Target, a bacterial N-acetyltransferase domain-containing protein: MAEDYKLIDNEEKHRYEFQIDDKIAKIDYIKSNNGEIYLVHTEVPASLGGRGVGSQLAEKTLADIERQGLRLVPLCPFVAGYIHKHPEWKRIVMRGIHIK

Starting nanobody: QVQLQESGGGLVQAGGSLRLSCTTSGFTSDTILMSWFRQAPGEEREFVGEIIVVFGLARYADSVKGRFTISRDNAKNTFYLQMNSLKTEDTAVYYCARLRRGGAPGSEKSYDPWGQGTQVTVSS

In silico complex, binder last:
């Protein structure tokens, strides 16, 4: 039973985030000028553990990346692990990157 | 602090090969992209190629694709630009650079540090 959290694309801080209570769950990114987005760091506060926050953050982030037509470079292990478990998302991963 | 130093430049005849080296003081957890740029006199710096450090995946400008290869040697904290089938239009000062935290790939202002550059001259 997971709440539905609102994804915020914080362009000023270059991150996707959920604002939950007084805490922030986030995925930091770098956008290229060539239609690519690098997901470089994921942080979910430990106090939010067990609520599906990380998985929902990854899912909604990947959906927004696909909507924008960007090619994904999943540098952070959390997102790479999420895609391993949900391999349909390999369709937006930059060609040449292998996700086990 | 990461420091970069290029070497291996020189004079070579057209059709020849040359390998440039970029030695780093070390890769850090925020070292995402290492890139090669070049600059001919009076020109803007031109992207040559880059390597995505975690995956070892290299990409190249169309003008050098198929002729240039980027590789790395983690044991020596070094990455290389192997240049084959050189043409006179490849004459330039070659720079290596690291993508700065918060920088966007492709923009010259997004890289820090830069090496000092190494001259490559291709004679006909």
């Amino acid at each position: 039973m997971a709440e539905d959290y609102k994804l915020i694309d914080n362009e000023e801080k270059h991150r996707y985030e959920f604002q939950i209570d007084d805490k922030i769950a986030k995925i930091d990114y770098i956008k290229s000028n060539n239609g690519e987005i690098y997901l470089v760091h994921t942080e979910v506060p430990a106090s939010l553990g067990g609520r599906g926050v990380g998985s929902q953050l990854a899912e909604k982030t990947l959906a927004d990346i696909e909507r924008q037509g960007l090619r994904l470079v999943p540098l952070c292990p959390f997102v790479a692990g999420y895609i391993h478990k949900h391999p349909e998302w390999k369709r937006i991963v930059m060609r040449g990157i292998h996700i086990k | 602090q990461v420091q970069l130093q290029e070497s291996g430049g020189g004079l070579v005849q057209a059709g020849g090969s040359l390998r440039l080296s970029c030695t780093t003081s070390g890769f850090t957890s925020d070292t995402i992209l290492m890139s090669w740029f070049r600059q001919a006199p009076g020109e803007e710096r031109e992207f040559v190629g880059e390597i995505i450090v975690v995956f070892g995946l290299a990409r190249y400008a169309d003008s050098v694709k198929g002729r240039f290869t980027i590789s790395r040697d983690n044991a020596k904290n070094t990455f290389y630009l192997q240049m084959n089938s050189l043409k006179t239009e490849d004459t330039a000062v070659y720079y290596c650079a690291r993508l700065r935290r918060g920088g966007a790939p492709g923009s010259e202002k997004s890289y820090d540090p830069w090496g000092q550059g190494t001259q490559v001259t291709v004679s006909s």

The site spans target strands bearing Ile30, Tyr38, Val40 and Val73, the loop around Leu75, and the Met94 to Ile99 segment. It is largely hydrophobic, with charged residues including Asp28 and Glu36. All three of the nanobody's binding loops, CDR1 to CDR3, reach it. Numbering is sequential along each chain and follows no antibody scheme.

All structures and binding changes are computational predictions, not experimental observations. Each variant is built on and compared with the reference, the best design so far, and its substitutions carry forward only where stated.

## Positions 33 and 103

With glutamine in place of Leu33 in CDR1 and serine in place of Gly103 in CDR3, predicted binding is weaker. In the reference, Leu33 rests against target Tyr38 and Gly103 grazes target Ile30. The variant cannot be placed reliably, so lost hydrophobic contact is only a possible cause.

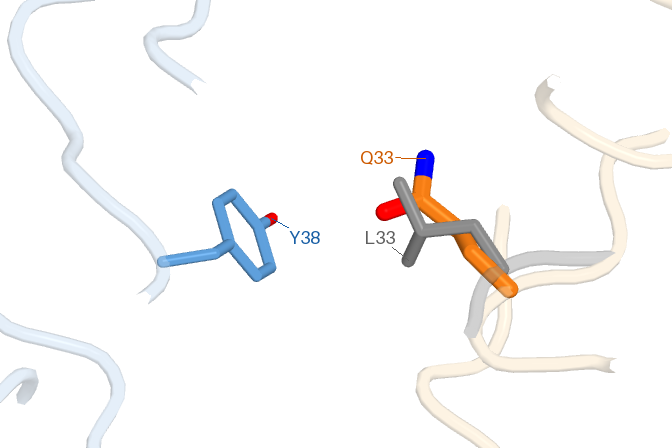
Glutamine (orange) in place of Leu33 (gray) near target Tyr38 (blue), with the variant overlaid on the reference pose. In every panel, a dashed line is a polar contact in that particular model; the text follows the consensus of the predictions, so the two can differ.

## Positions 104 and 107

Glutamine in place of Ala104 and asparagine in place of Ser107 leave predicted binding about the same. Both original CDR3 residues are peripheral, brushing target Asn33 and, for Ala104, Lys31. The variant's pose is too uncertain to assign new contacts.

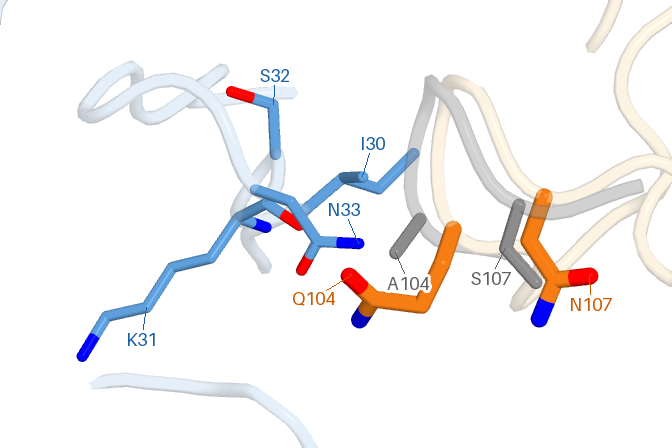
Glutamine in place of Ala104 and asparagine in place of Ser107, with target Ile30 to Asn33.

## Position 55

Tyrosine in place of Phe55 in CDR2 gives a predicted gain and is carried forward. The ring still lies against target Val73, Pro74, Leu75 and Ile97, and the residue now hydrogen-bonds to the Pro74 backbone. The added hydroxyl plausibly accounts for the gain, although binder Ile52 loses contact with target Val73.

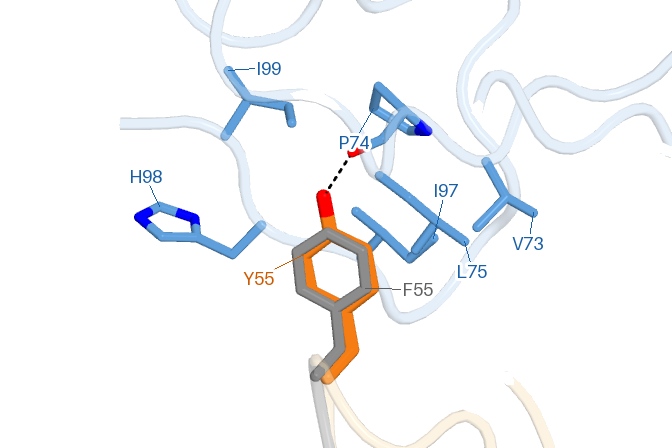
Tyrosine in place of Phe55, with target Val73, Pro74, Leu75 and Ile97.

## Positions 102 and 104

The variant with arginine in place of Gly102 and isoleucine in place of Ala104 outperforms the reference in silico and replaces it. Gly102 has no stable partner, whereas Arg102 forms a salt bridge with target Asp28, despite the nearby positive charge of target Lys26. Position 104 stays marginal to the interface. The charge pairing is the likelier contributor, but neither CDR3 substitution is tested alone.

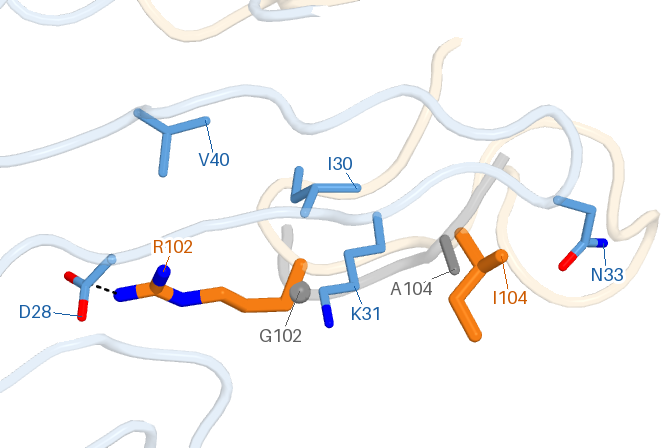
Arginine in place of Gly102 and isoleucine in place of Ala104, with target Asp28, Ile30, Lys31 and Asn33.

## Position 32

With phenylalanine in place of Ile32 in CDR1, the modelled interface improves, and the substitution is kept. The ring retains target Val40 and Leu75 and trades Tyr38 for Ile30, suggesting that a larger side chain spans this hydrophobic patch better. Elsewhere, binder Leu33 regains target Tyr38, binder Leu99 meets target Ile30, and binder Arg101 forms a salt bridge with target Asp28.

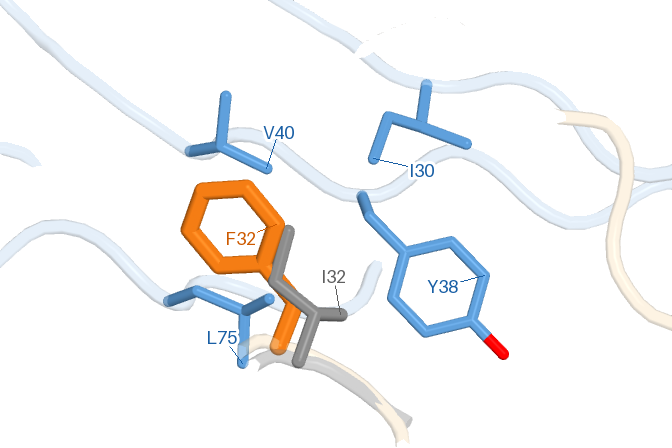
Phenylalanine in place of Ile32, with target Ile30, Tyr38, Val40 and Leu75.

## Position 105

Leucine in place of Pro105 in CDR3 produces a large predicted loss. Like proline, it contacts target Ile30 and Ser32, and it adds Tyr38 and a backbone hydrogen bond with Lys31. Despite further new contacts elsewhere, binder Phe32 loses target Ile30, and binder Val54 and Tyr55 lose target Leu75. Proline's rigid ring may hold CDR3 in a shape that lets the other loops seat properly.

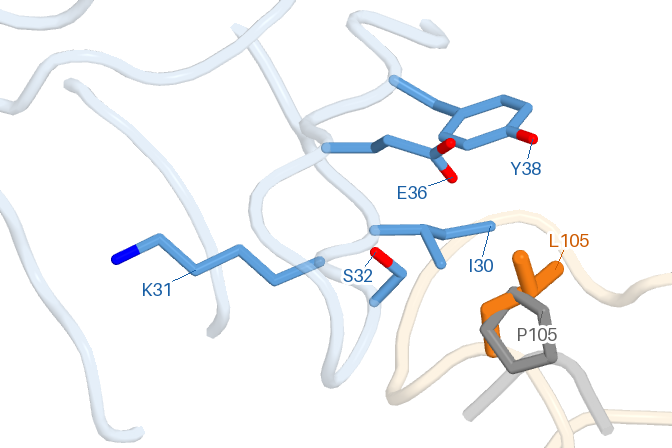
Leucine in place of Pro105, with target Ile30, Lys31, Ser32 and Tyr38.

## Positions 99 and 103

With glutamine in place of Leu99 and isoleucine in place of Gly103, both in CDR3, the modelled interaction gets much weaker. Position 99 keeps its contact with target Ile30, and Ile103 lies against target His14 and Ile30, where glycine only skims the surface. However, binder Phe32 loses target Ile30 and Val40, and binder Ile52 loses target Tyr38. Either the added polarity or the added bulk could be disturbing this packing.

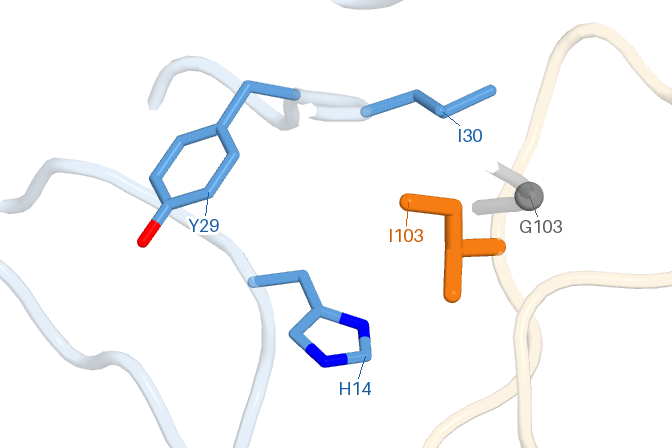
Isoleucine in place of Gly103, with target His14, Tyr29 and Ile30 and the reference overlaid on the new pose.

## Positions 104 and 105

Asparagine in place of Ile104 and aspartate in place of Pro105 make predicted binding far weaker. Proline's packing against target Ile30 and Ser32 disappears, and both new residues make only glancing contacts. The nanobody shifts, separating its Phe32 from target Ile30 and Val40 and its Val54 from target Leu75. This fits a structural role for proline, though Asn104 may contribute.

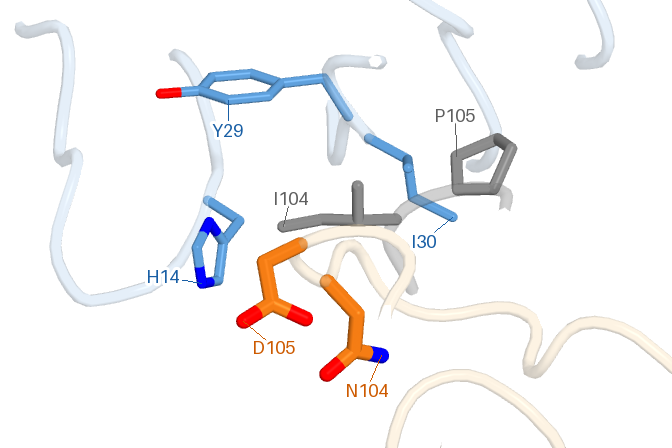
Asparagine in place of Ile104 and aspartate in place of Pro105, with target His14, Tyr29 and Ile30 and the reference overlaid on the new pose.

## Positions 54 and 107

Tryptophan in place of Val54 in CDR2 and aspartate in place of Ser107 in CDR3 yield a predicted gain, and both enter the reference. Valine reaches only target Leu75, while the broad indole extends to Cys76 and Pro77. Binder Ile52 also gains target Leu75. Position 107 has no lasting contact before or after, so tryptophan is the more plausible cause, although it is not isolated.

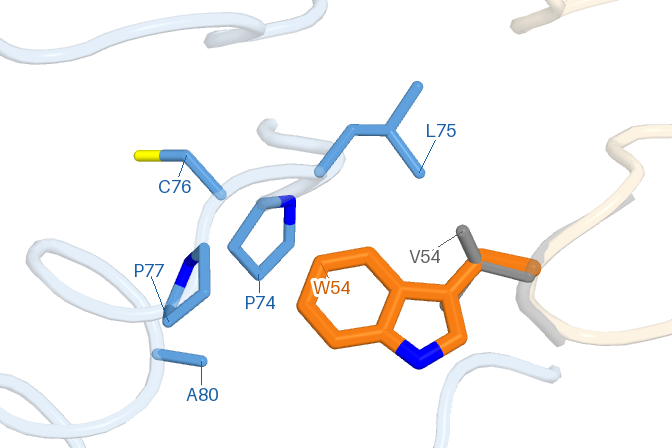
Tryptophan in place of Val54, with target Leu75, Cys76 and Pro77.

## Position 105 alongside Trp54

Leucine in place of Pro105, now on the updated reference, again underperforms by a wide margin in silico. It gains target Tyr38 and the backbone bond with Lys31 but gives up Ile30. Binder Ile52 loses target Leu75, and binder Arg101 exchanges its salt bridge with target Asp28 for a hydrogen bond to His41. The new bonds apparently do not offset the rearrangement.

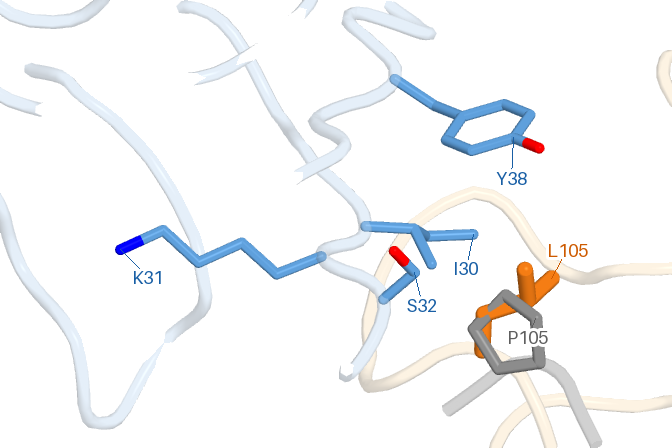
Leucine in place of Pro105, with target Ile30, Lys31, Ser32 and Tyr38.

## Position 109

Serine in place of Lys109 in CDR3 is essentially neutral in silico. Neither side chain engages the target consistently, which probably explains the tolerance.

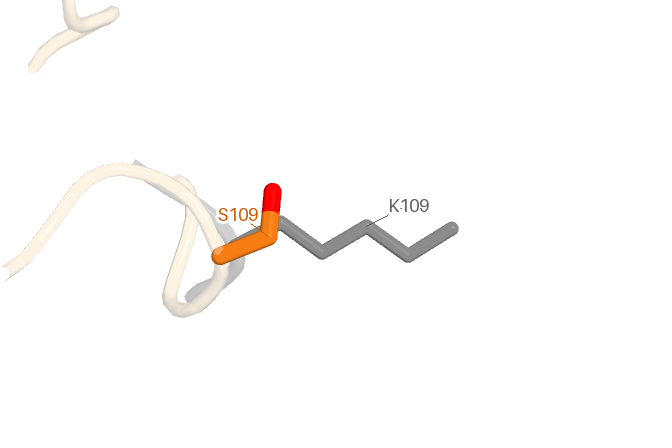
Serine in place of Lys109, with no target residue close enough to show.

## Positions 33 and 105

With serine in place of Leu33 and glutamine in place of Pro105, the modelled interface deteriorates sharply. The small serine loses leucine's contact with target Tyr38. Gln105 resembles Leu105, bonding to the target Lys31 backbone and exchanging Ile30 for Tyr38. Binder Leu99 gains target Tyr38 as binder Ile52 loses it, and either substitution could drive this reshuffling.

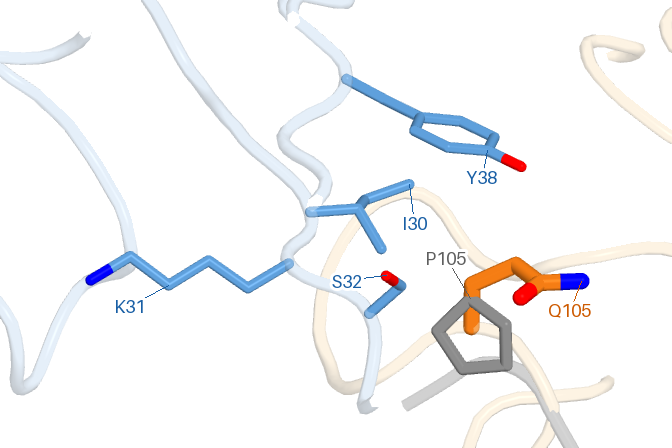
Glutamine in place of Pro105, with target Ile30, Lys31, Ser32 and Tyr38.

## Positions 55 and 57

Glutamate in place of Tyr55 and lysine in place of Leu57 bring a large predicted loss. In the reference, these CDR2 residues cover target Val73 to Leu75, Gly96 and Ile97. No dependable pose emerges for the variant, but burying charges against this mostly nonpolar surface is likely to be costly.

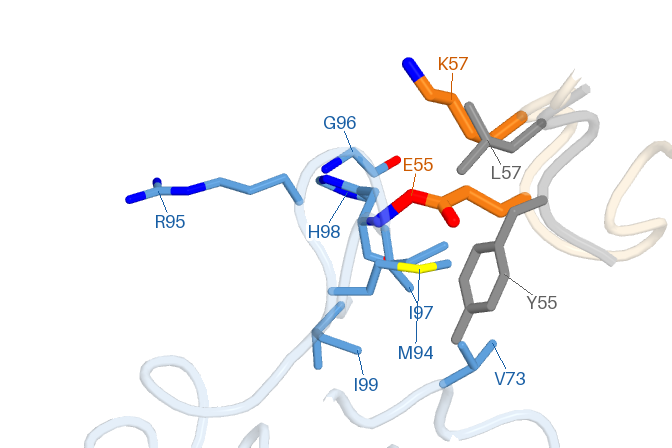
Glutamate in place of Tyr55 and lysine in place of Leu57, with target Val73 and Met94 to Ile99.

## Positions 32 and 50

With glutamate in place of Phe32 and tyrosine in place of Glu50 in CDR2, predicted binding is much weaker. Phe32 sits on target Ile30, Val40 and Leu75, while Glu50 only brushes target Tyr38. The variant's placement is uncertain. A carboxylate facing the hydrophobic patch is the likelier problem, though an effect of Tyr50 cannot be excluded.

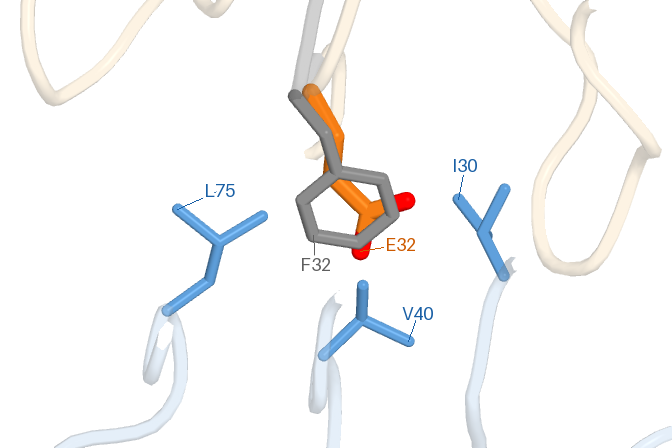
Glutamate in place of Phe32, with target Ile30, Val40 and Leu75.

## Position 55 revisited

Leucine in place of Tyr55 makes the modelled interaction far weaker. The variant has no reliable pose, but leucine lacks both the ring that covers target Val73 to Leu75 and Ile97 and a hydroxyl to offer the Pro74 backbone. Hydrophobicity alone seems insufficient here.

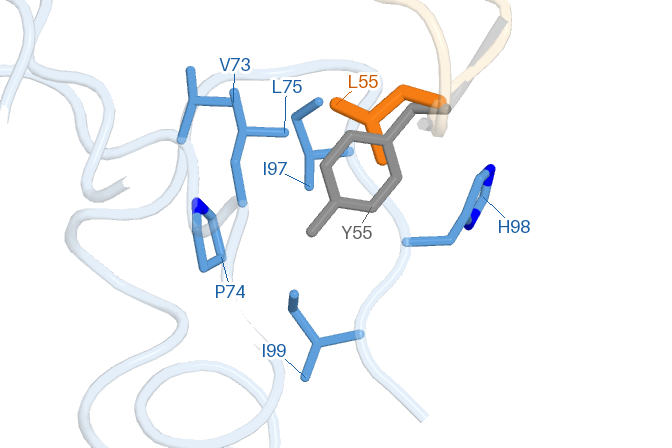
Leucine in place of Tyr55, with target Val73 to Leu75 and Ile97 to Ile99 and the variant overlaid on the reference pose.

## Positions 52 and 104

The variant with glutamate in place of Ile52 in CDR2 and valine in place of Ile104 underperforms heavily in silico. Glu52 keeps target Tyr38 but loses Leu75, and binder Arg59 loses target Tyr38 and Met94. Val104 grazes target Lys31 and Asn33 just as isoleucine does, so the new charge is the more probable cause.

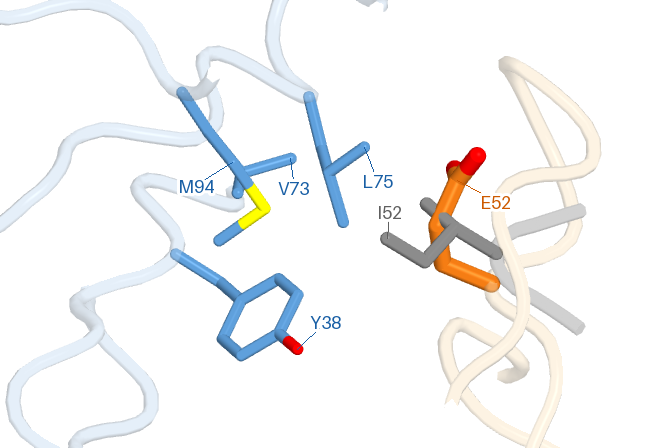
Glutamate in place of Ile52, with target Tyr38, Val73, Leu75 and Met94.

## Positions 102 and 104 revisited

Serine in place of Arg102 and glycine in place of Ile104 give a large predicted loss. In the current reference, Arg102 lies along target Lys13 and His14, whereas serine makes only a backbone hydrogen bond with His14. Position 104 remains peripheral, but binder Pro105 loses target Ile30 and binder Ile52 loses target Leu75. Reduced packing and a more flexible CDR3 could both contribute.

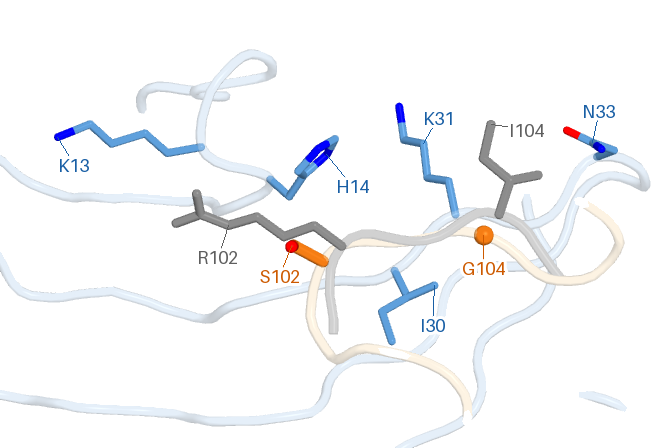
Serine in place of Arg102 and glycine in place of Ile104, with target Lys13, His14, Ile30, Lys31 and Asn33.

## Position 52

With glycine in place of Ile52, the modelled interface deteriorates. Isoleucine bridges target Tyr38 and Leu75, while glycine scarcely reaches Leu75. The nanobody shifts and makes some new contacts, but its Phe32 and Trp54 both leave target Leu75. The isoleucine side chain may therefore help seat its aromatic neighbours.

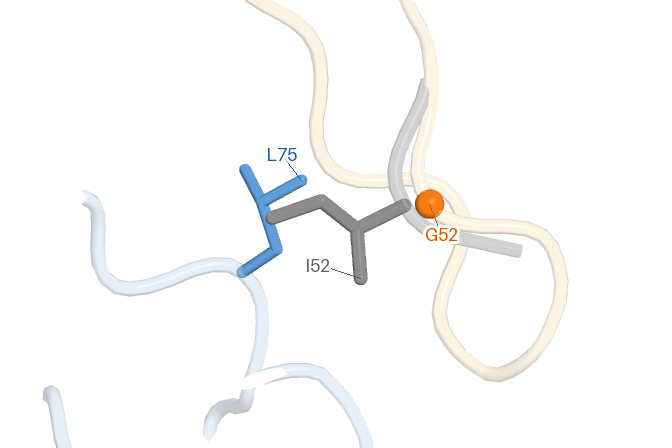
Glycine in place of Ile52, with target Leu75 and the reference overlaid on the new pose.

## Position 59

Isoleucine in place of Arg59 in CDR2 weakens predicted binding. Arginine forms a salt bridge with target Glu36, hydrogen-bonds to Tyr38 and rests against Met94. The shorter, uncharged isoleucine only brushes Tyr38, and the missing interactions probably explain the loss.

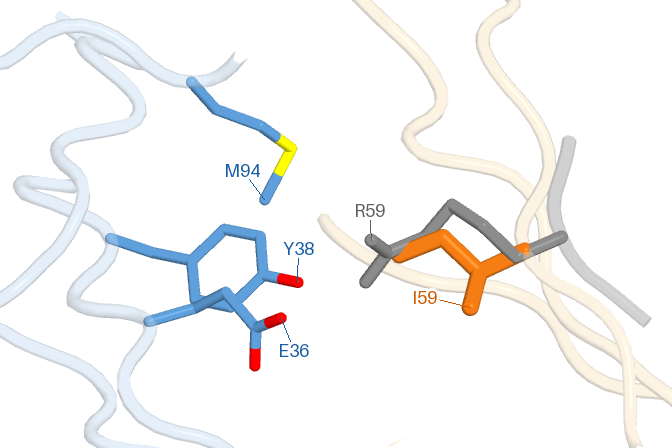
Isoleucine in place of Arg59, with target Glu36, Tyr38 and Met94.

## Best design and target preferences

Best design overall: QVQLQESGGGLVQAGGSLRLSCTTSGFTSDTFLMSWFRQAPGEEREFVGEIIVWYGLARYADSVKGRFTISRDNAKNTFYLQMNSLKTEDTAVYYCARLRRRGIPGDEKSYDPWGQGTQVTVSS

It carries Phe32, Trp54, Tyr55, Arg102, Ile104 and Asp107, and it far outperforms the starting nanobody in silico, with a confidently predicted interface.

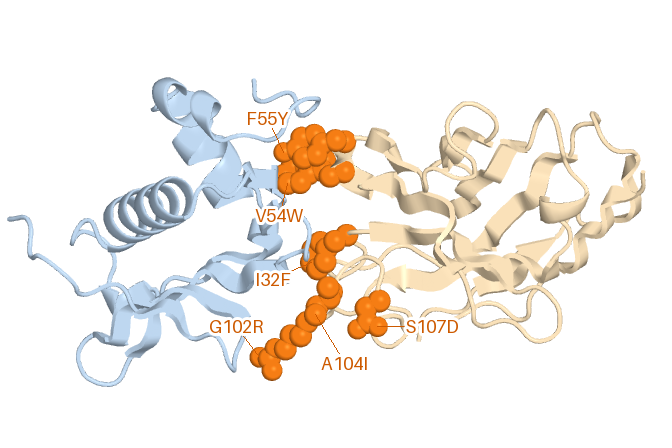
The final complex, with the target in pale blue, the nanobody in pale orange and side chains that differ from the start as orange spheres.

The predictions favor a binder that surrounds target Leu75 with aromatic side chains: phenylalanine at 32, a tyrosine at 55 that also bonds to the target Pro74 backbone, and probably tryptophan at 54. Binder Ile52 supports this cluster. Leucines at 33, 57 and 99 extend the nonpolar contact, although none is tested alone. At the edges, the models favor arginines, with binder Arg59 pairing with target Glu36, Arg101 with target Asp28, and Arg102 lying along target Lys13 and His14.

The predictions also favor keeping Pro105, since every variant replacing it fares far worse, even when it adds contacts. They argue against charges at binder positions 32, 52, 55 and 57, on evidence from paired substitutions, and against removing the ring at 55 or the side chain at 52. Positions 107 and 109, which make little or no contact, appear to tolerate change.